The starting design was a 91-residue minibinder against a TetR family transcriptional regulator from Betaproteobacteria.

Target sequence: MGGLVVRRTKNEALVTREKILDAAEWCYRTYGVSRTTMVLIAARADCTRGAIYWHFSKPLNIFQAVLDRGRIPLLERLRDVSLASPPVMPRLRQCLYQCLCDIQDNERVRNVLEILAFRYDFAGDTLLFRELQQYEAERMMILLRHIFADAKKAGELRDLCPASCASLVGFALVGAVRLYLMGPVEADSMQEARGALDLAFELVQADGYRSGFVG

Starting binder sequence: MSDRLVELFKEFFKGSKSSERAKEIEASAEDDMSKDILIEIISFLMVYSENEEIGAELFRLSRALARGEVSLEDARERALELAEEMLRERQ

Predicted starting complex, target first:
């Protein structure tokens, strides 16, 4: 028995980071971000607060880690599109469809998006959280504007302002995802989101780059 | 008289398939560094920064400049400092 340390301390250290994050994710979805405490997370994870502190020094670190687990690489994909040679509109369409597929196929992605969309309020540290959301949104819109500017120069767009085209597509994506997350999951709801994106692209793309209404 | 920020911007996108937009920004900045052009430079640096802290500082700078909370010259100097830091981290 000299080689075995008291297992309680080791067991607290062995509570996996993943178990804590699963508990935190559930708490955020159930109680909301502002009402979730270290005590509630520990209770859900069936561990002590000491076990949580073994992995995370602050509650904010837990929150960031929960968000990171369910993040789709939208910005990375958009950056790749922005660096590609024309034609860029087909690449952008595929990029956004892949993001919808990721949301449809991955419960953790949906849970994280639900937390971001519906489960926080302005209490406490909301200024930092709002700034982080604004930063993410700004990067997405900058990349979309760059992509549409390149598409315009390559002849892929109608005679329209590229920034307005970027806004239309960006808003269609965000709105479709938000509505998908709000409702009960139905067999057709992601198909409706794809349809909205298809229409947005058909409104902005030049005739030679659209699915064929008239040949 | 070349602008140091513009030279660093060119270096970041040298040898890459940069967008035609980046090339237009470079040309416009060499002619006249307006508020709008500086915001565009900051926006490019922001989306290609691999350091989240530097990216967040560029975001704050862009907003402050757009709101008139910092002068064009102060924003240019700060953007240059951040661009230099980005370049050092790539090496």
């Amino acid at each position: 028995m000299g080689g075995l340390v008291v297992r309680r301390t080791k067991n607290e250290a062995l509570v996996t980071r993943e178990k804590i994050l699963d508990a935190a994710e559930w708490c955020y979805r159930t109680y909301g971000v502002s009402r979730t405490t270290m005590v509630l997370i520990a209770a859900r994870a069936d561990c002590t607060r000491g076990a949580i502190y073994w992995h995370f020094s602050k509650p904010l670190n837990i929150f960031q880690a929960v968000l990171d687990r369910g993040r789709i690489p939208l910005l990375e994909r958009l950056r790749d599109v922005s660096l590609a040679s024309p034609p860029v509109m087909p690449r952008l369409r595929q990029c956004l469809y892949q993001c919808l597929c990721d949301i449809q196929d991955n419960e953790r992605v949906r849970n994280v998006l639900e937390i971001l969309a519906f489960r926080y309020d302005f209490a406490g540290d909301t200024l930092l959280f709002r700034e982080l959301q604004q930063y993410e949104a700004e990067r997405m819109m900058i990349l979309l504007r760059h992509i549409f500017a390149d598409a315009k120069k390559a002849g892929e767009l109608r005679d329209l302002c590229p920034a307005s085209c970027a806004s239309l597509v960006g808003f269609a994506l965000v709105g479709a995802v938000r509505l998908y997350l709000m409702g009960p999951v139905e067999a057709d709801s992601m198909q409706e989101a794809r349809g909205a994106l298809d229409l947005a692209f058909e409104l902005v793309q030049a005739d030679g780059y659209r699915s064929g209404f008239v040949g | 008289m070349s602008d140091r920020l513009v030279e660093l911007f060119k270096e970041f996108f040298k040898g890459s398939k940069s967008s035609e937009r980046a090339k237009e920004i470079e040309a416009s900045a060499e002619d006249d560094m307006s508020k709008d052009i500086l915001i565009e430079i900051i926006s490019f640096l922001m989306v290609y920064s691999e350091n989240e802290e530097i990216g967040a500082e560029l975001f704050r700078l862009s907003r402050a400049l757009a709101r008139g909370e910092v002068s064009l010259e102060d924003a240019r100097e700060r953007a240059l400092e951040l661009a230099e830091e980005m370049l050092r981290e790539r090496q």

All structures and binding outcomes described here are computational estimates, and none has been measured.

The binder sat on a largely helical face of the target, mainly using its third and fourth helices. Binder Met46 and Val47 covered a patch around target Arg139 and Ile142, flanked by binder Phe44, Tyr48 and Phe59. Salt bridges joined binder Glu24, Glu52 and Arg60 to target Lys153, Arg139 and Glu131, respectively. Each variant was compared with the parent, meaning the best design up to that point.

## Tyr48 to His

Binder Tyr48, in the third helix, lay against target Arg79 and Leu83 and hydrogen-bonded to Ser82. Replacing it with histidine was predicted to be neutral, and the parent was kept. His48 retained only the contact with target Arg79, suggesting that a smaller ring could serve and that the hydrogen bond was dispensable.

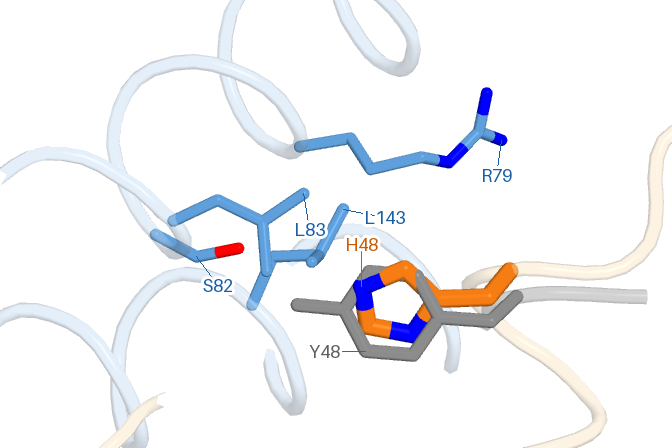
Binder Tyr48 to His near target Arg79, Ser82 and Leu83, with the old side chain in gray, the new one in orange and target residues in blue. Here and below, any dashes link polar atoms that lie close in one sampled model; the text counts only contacts that most of the models share.

## Ser43 to Leu

Ser43, also in the binder's third helix, rested against target Ile142. With leucine there, the modelled interaction got weaker. Leu43 only grazed target Glu138 and Ile142. Although binder Tyr48 gained contact with target His146, binder Met46 lost Ile142, and the salt bridge from binder Glu24 disappeared. The larger side chain may have shifted the binder instead of filling a gap.

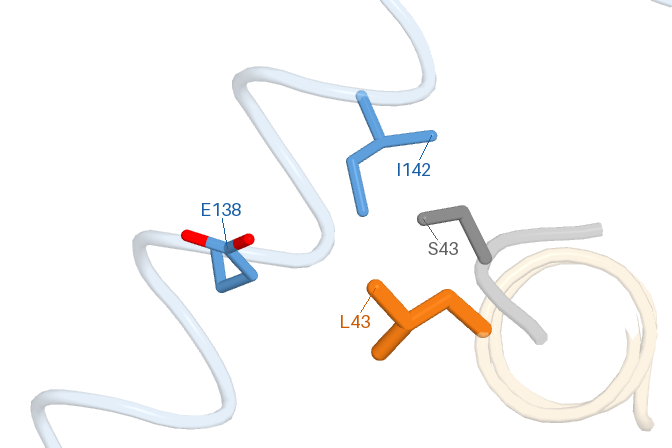
Binder Ser43 to Leu beside target Glu138 and Ile142.

## Phe44 to Gly

The neighbouring binder residue, Phe44, leaned on target His146. Mutation to glycine was predicted to be strongly deleterious. Gly44 made no lasting contact, and binder Ala56 lost its backbone hydrogen bond to target Tyr135. Losing the ring probably left the histidine uncovered, and glycine's flexibility may also have loosened the helix.

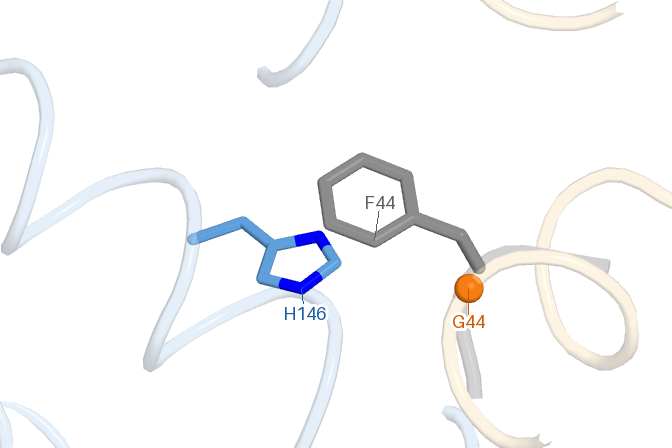
Binder Phe44 to Gly beside target His146.

## Phe59 to Met

In the binder's fourth helix, Phe59 nestled against target Gln134, Tyr135 and Glu138. Methionine in its place made the modelled interaction much weaker. Met59 reached the same residues, but nearby contacts rearranged, and binder Glu52 lost its salt bridge to target Arg139. A flexible chain apparently could not substitute for a flat, rigid ring.

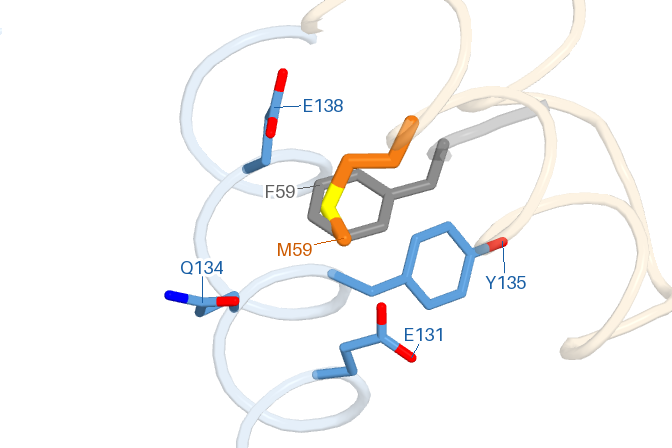
Binder Phe59 to Met among target Gln134, Tyr135 and Glu138.

## Phe44 to Ile

This variant exchanged the binder ring lying against target His146 for branched isoleucine. The mutation was predicted to be deleterious, though less so than glycine. Ile44 still touched the histidine, but binder Ser43 and Met46 lost contact with target Ile142. Hydrophobic bulk seemed to replace only part of what the aromatic ring supplied.

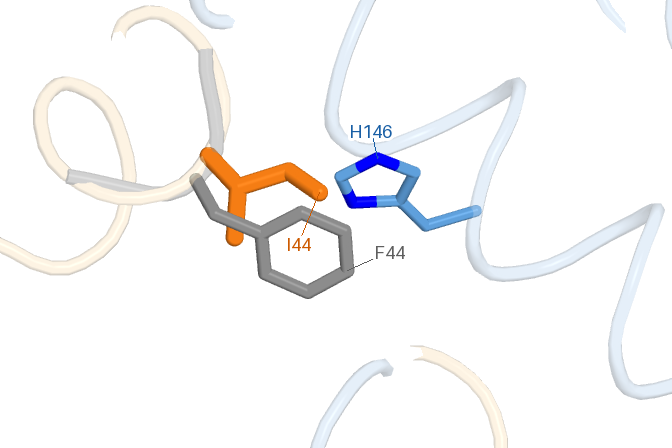
Binder Phe44 to Ile beside target His146.

## Tyr48 to Arg

Binder Tyr48, which met target Arg79, Ser82 and Leu83, was next changed to arginine. The modelled interaction weakened sharply. The binder could not be placed reliably, so its new contacts were unknown. Since histidine was tolerated, one plausible cause was putting a long, positively charged side chain beside the target's own Arg79.

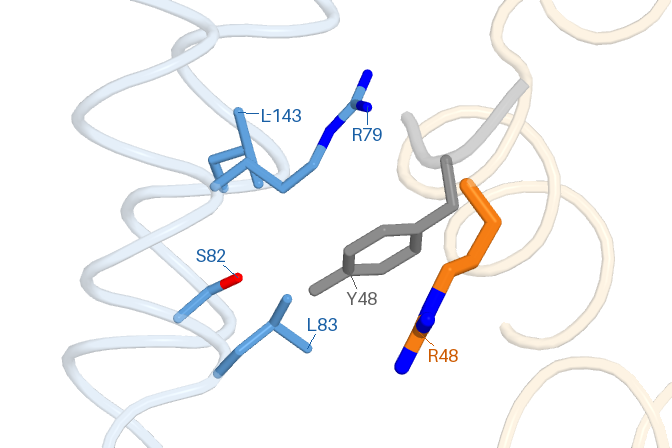
Binder Tyr48 to Arg near target Arg79, Ser82 and Leu83.

## Phe59 to Ser

Small, polar serine replaced the binder phenylalanine that lay against target Gln134, Tyr135 and Glu138. The prediction was strongly deleterious, and the binder's position was too uncertain to describe contacts. Together with the methionine variant, this suggested that the site depended on a broad aromatic surface.

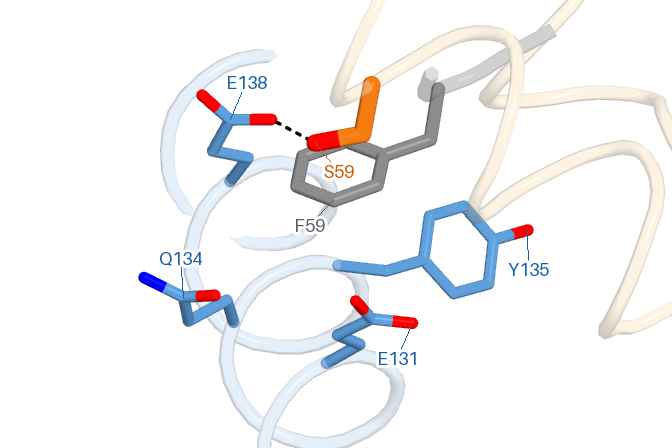
Binder Phe59 to Ser among target Gln134, Tyr135 and Glu138.

## Arg21 to Tyr

Arg21, in the binder's second helix, only brushed target Asp150. Mutation to tyrosine was predicted to be beneficial, and this variant became the parent.

Tyr21 settled against target His146, Ala149 and Lys153, with a backbone hydrogen bond to Asp150. Binder Ser19 also hydrogen-bonded to that aspartate, while binder Glu40 gained a salt bridge to target Arg145 and a hydrogen bond to His146. Binder Ala56 lost its backbone bond to target Tyr135. The ring probably covered this surface better than arginine had, steadying the surrounding polar contacts.

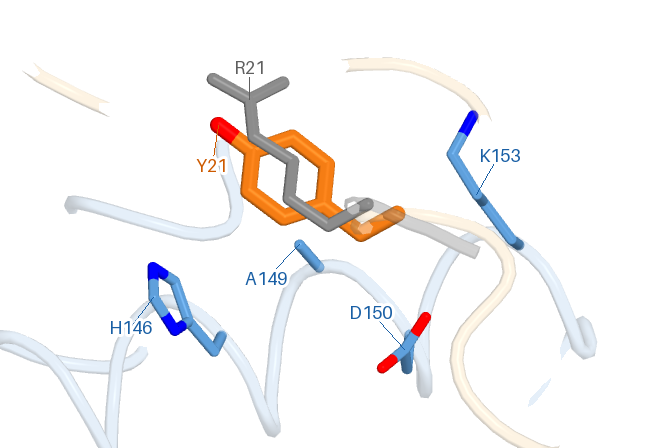
Binder Arg21 to Tyr near target His146, Ala149, Asp150 and Lys153.

## Glu52 to Lys

Binder Glu52, in the fourth helix, formed a salt bridge with target Arg139 but also lay near the like-charged Glu136. Reversing its charge with lysine left the modelled interaction about the same, so the parent stayed. Lys52 made only glancing contact with target Tyr135 and Glu136, and binder Arg63 lost its hydrogen bond to target Gln134. Giving up an attraction and relieving a repulsion may have roughly cancelled.

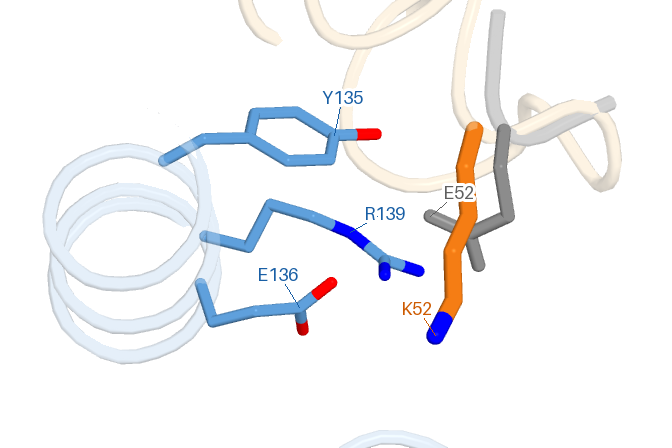
Binder Glu52 to Lys near target Tyr135, Glu136 and Arg139.

## Gly55 to Ala

Gly55, in the same binder helix, made faint contact with target Tyr135. Adding a methyl group by mutation to alanine was predicted to be deleterious. Ala55 pressed against that tyrosine, and binder Glu52 gained a hydrogen bond to it. However, binder Tyr21 lost contact with target Lys153, and binder Phe59 with target Glu131. Even this small addition may have nudged the binder out of its fit.

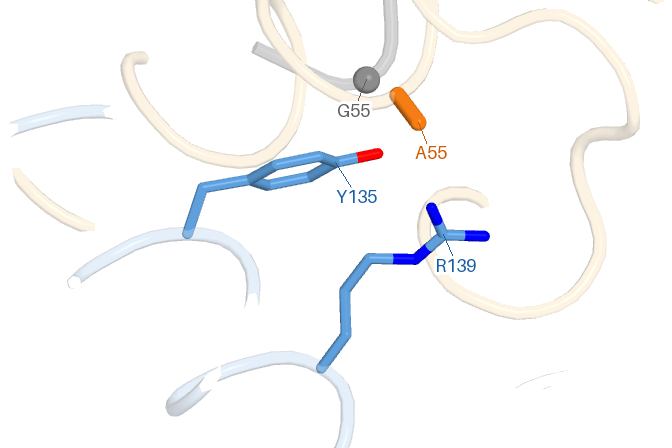
Binder Gly55 to Ala near target Tyr135 and Arg139.

## Glu24 to Met

Binder Glu24, in the second helix, lay along target Lys153 and formed a salt bridge with it. The modelled interaction became far weaker with methionine. Met24 scarcely reached the lysine, and binder Tyr21 lost its contact there too, as did binder Phe59 with target Glu131. The negative charge probably held the lysine in place, which an uncharged side chain could not do.

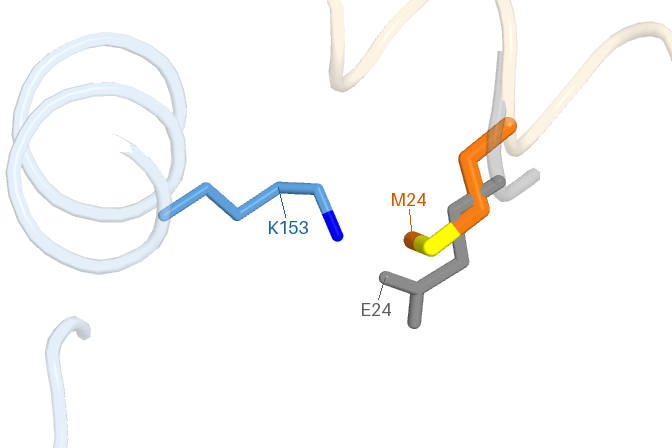
Binder Glu24 to Met beside target Lys153.

## Ala56 to Tyr

In the parent, Ala56 of the fourth helix had only slight contact with target Tyr135. Tyrosine at this position made the modelled interaction stronger, and the mutation was carried forward alongside Tyr21.

Tyr56 spread over target Glu131, Leu132 and Tyr135, hydrogen-bonding to Glu131 and making a backbone hydrogen bond with Tyr135. Binder Phe59 and Arg60 no longer rested against target Glu131. Tyrosine likely suited this mixed surface because it offered a ring for the nonpolar parts and a hydroxyl for the acid.

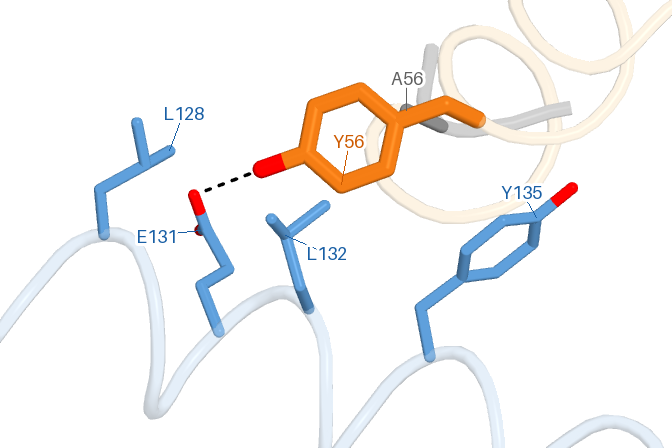
Binder Ala56 to Tyr near target Leu128, Glu131, Leu132 and Tyr135.

## Ser62 to Tyr

Further along the binder's fourth helix, Ser62 had no persistent contact with the target. Its mutation to tyrosine was predicted to be neutral and was not retained. Tyr62 lay against target Glu138 and Ile142 and hydrogen-bonded to Glu138, while binder Ser43 replaced Glu40 as a hydrogen-bond partner of target His146. The contacts did not explain the absence of a gain.

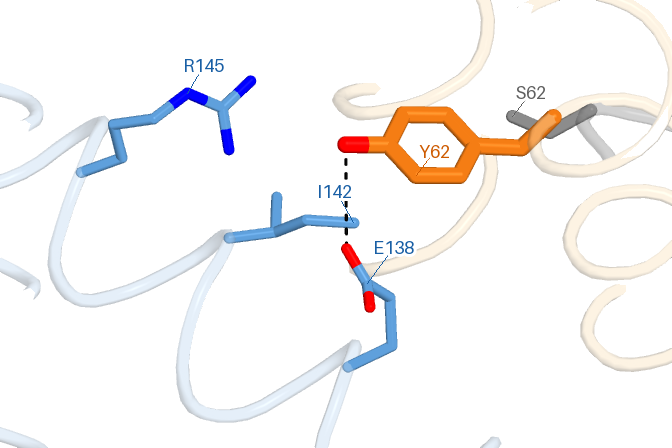
Binder Ser62 to Tyr near target Glu138, Ile142 and Arg145.

## Ser28 to Lys

Ser28, in the binder's second helix, did not engage the target. Lysine there produced no clear change in the modelled interaction, and the parent was kept. Binder Ser18 picked up a contact with target Ser85, but Lys28 itself stayed off the interface, which probably explained the tolerance.

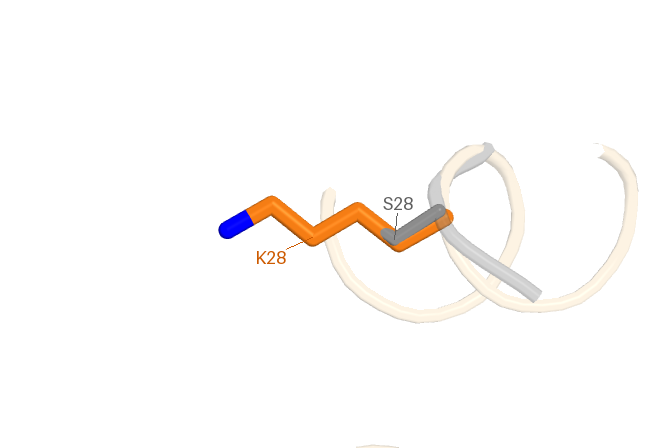
Binder Ser28 to Lys, with no target residue close enough to be drawn.

## Arg60 to Thr

By this stage, Arg60 in the binder's fourth helix only skimmed target Glu131. Shortening it to threonine was predicted to be neutral, leaving the parent in place. Thr60 had no regular target contact. With binder Tyr56 engaging that glutamate, the arginine probably had little left to contribute.

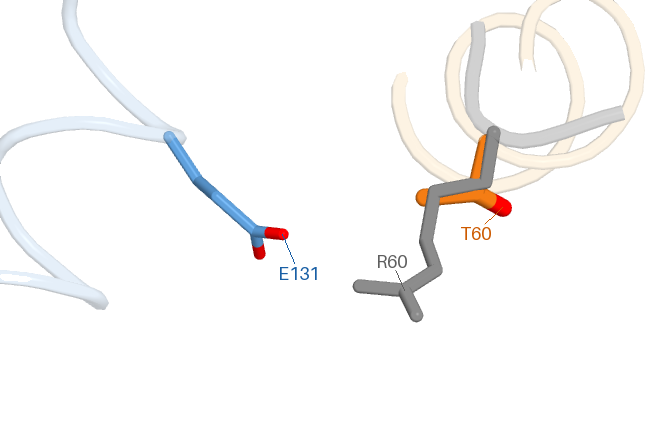
Binder Arg60 to Thr beside target Glu131.

## What the target wants from a binder

The best design carried two mutations, Arg21 to Tyr and Ala56 to Tyr. Its modelled interaction was much stronger than that of the starting design, and its interface was predicted with confidence.

Final binder sequence: MSDRLVELFKEFFKGSKSSEYAKEIEASAEDDMSKDILIEIISFLMVYSENEEIGYELFRLSRALARGEVSLEDARERALELAEEMLRERQ

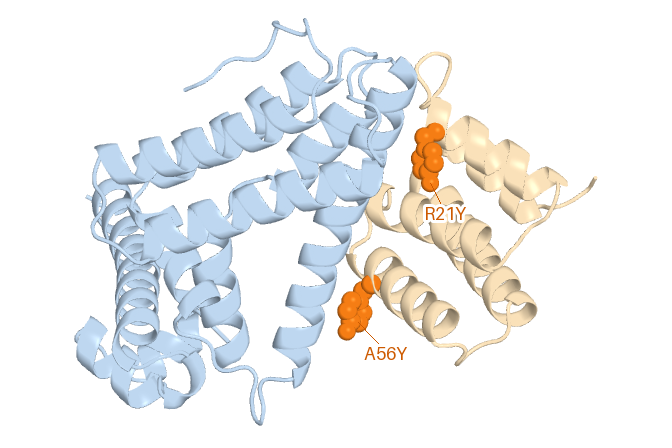
The whole final complex, with the target in pale blue, the binder in pale orange and the side chains that differ from the start as orange spheres.

The predictions favored aromatic rings at both ends of the target's helical face. At one end, binder Tyr21 and Phe44 gathered around target His146, with acidic binder Glu24 holding target Lys153. At the other, binder Tyr56 and Phe59 lay against target Tyr135 and its neighbours. Binder Met46 and Val47 covered the patch between them, though neither was varied. Binder position 48 accepted tyrosine or histidine, and positions 28, 52, 60 and 62 tolerated the substitutions tried without a predicted gain.

The predictions argued against replacing the binder's rings at 44 and 59 with small or aliphatic side chains, removing the charge at 24, or placing arginine at 48. They also favored keeping binder Ser43 and Gly55 small, since added bulk at either came with lost contacts elsewhere.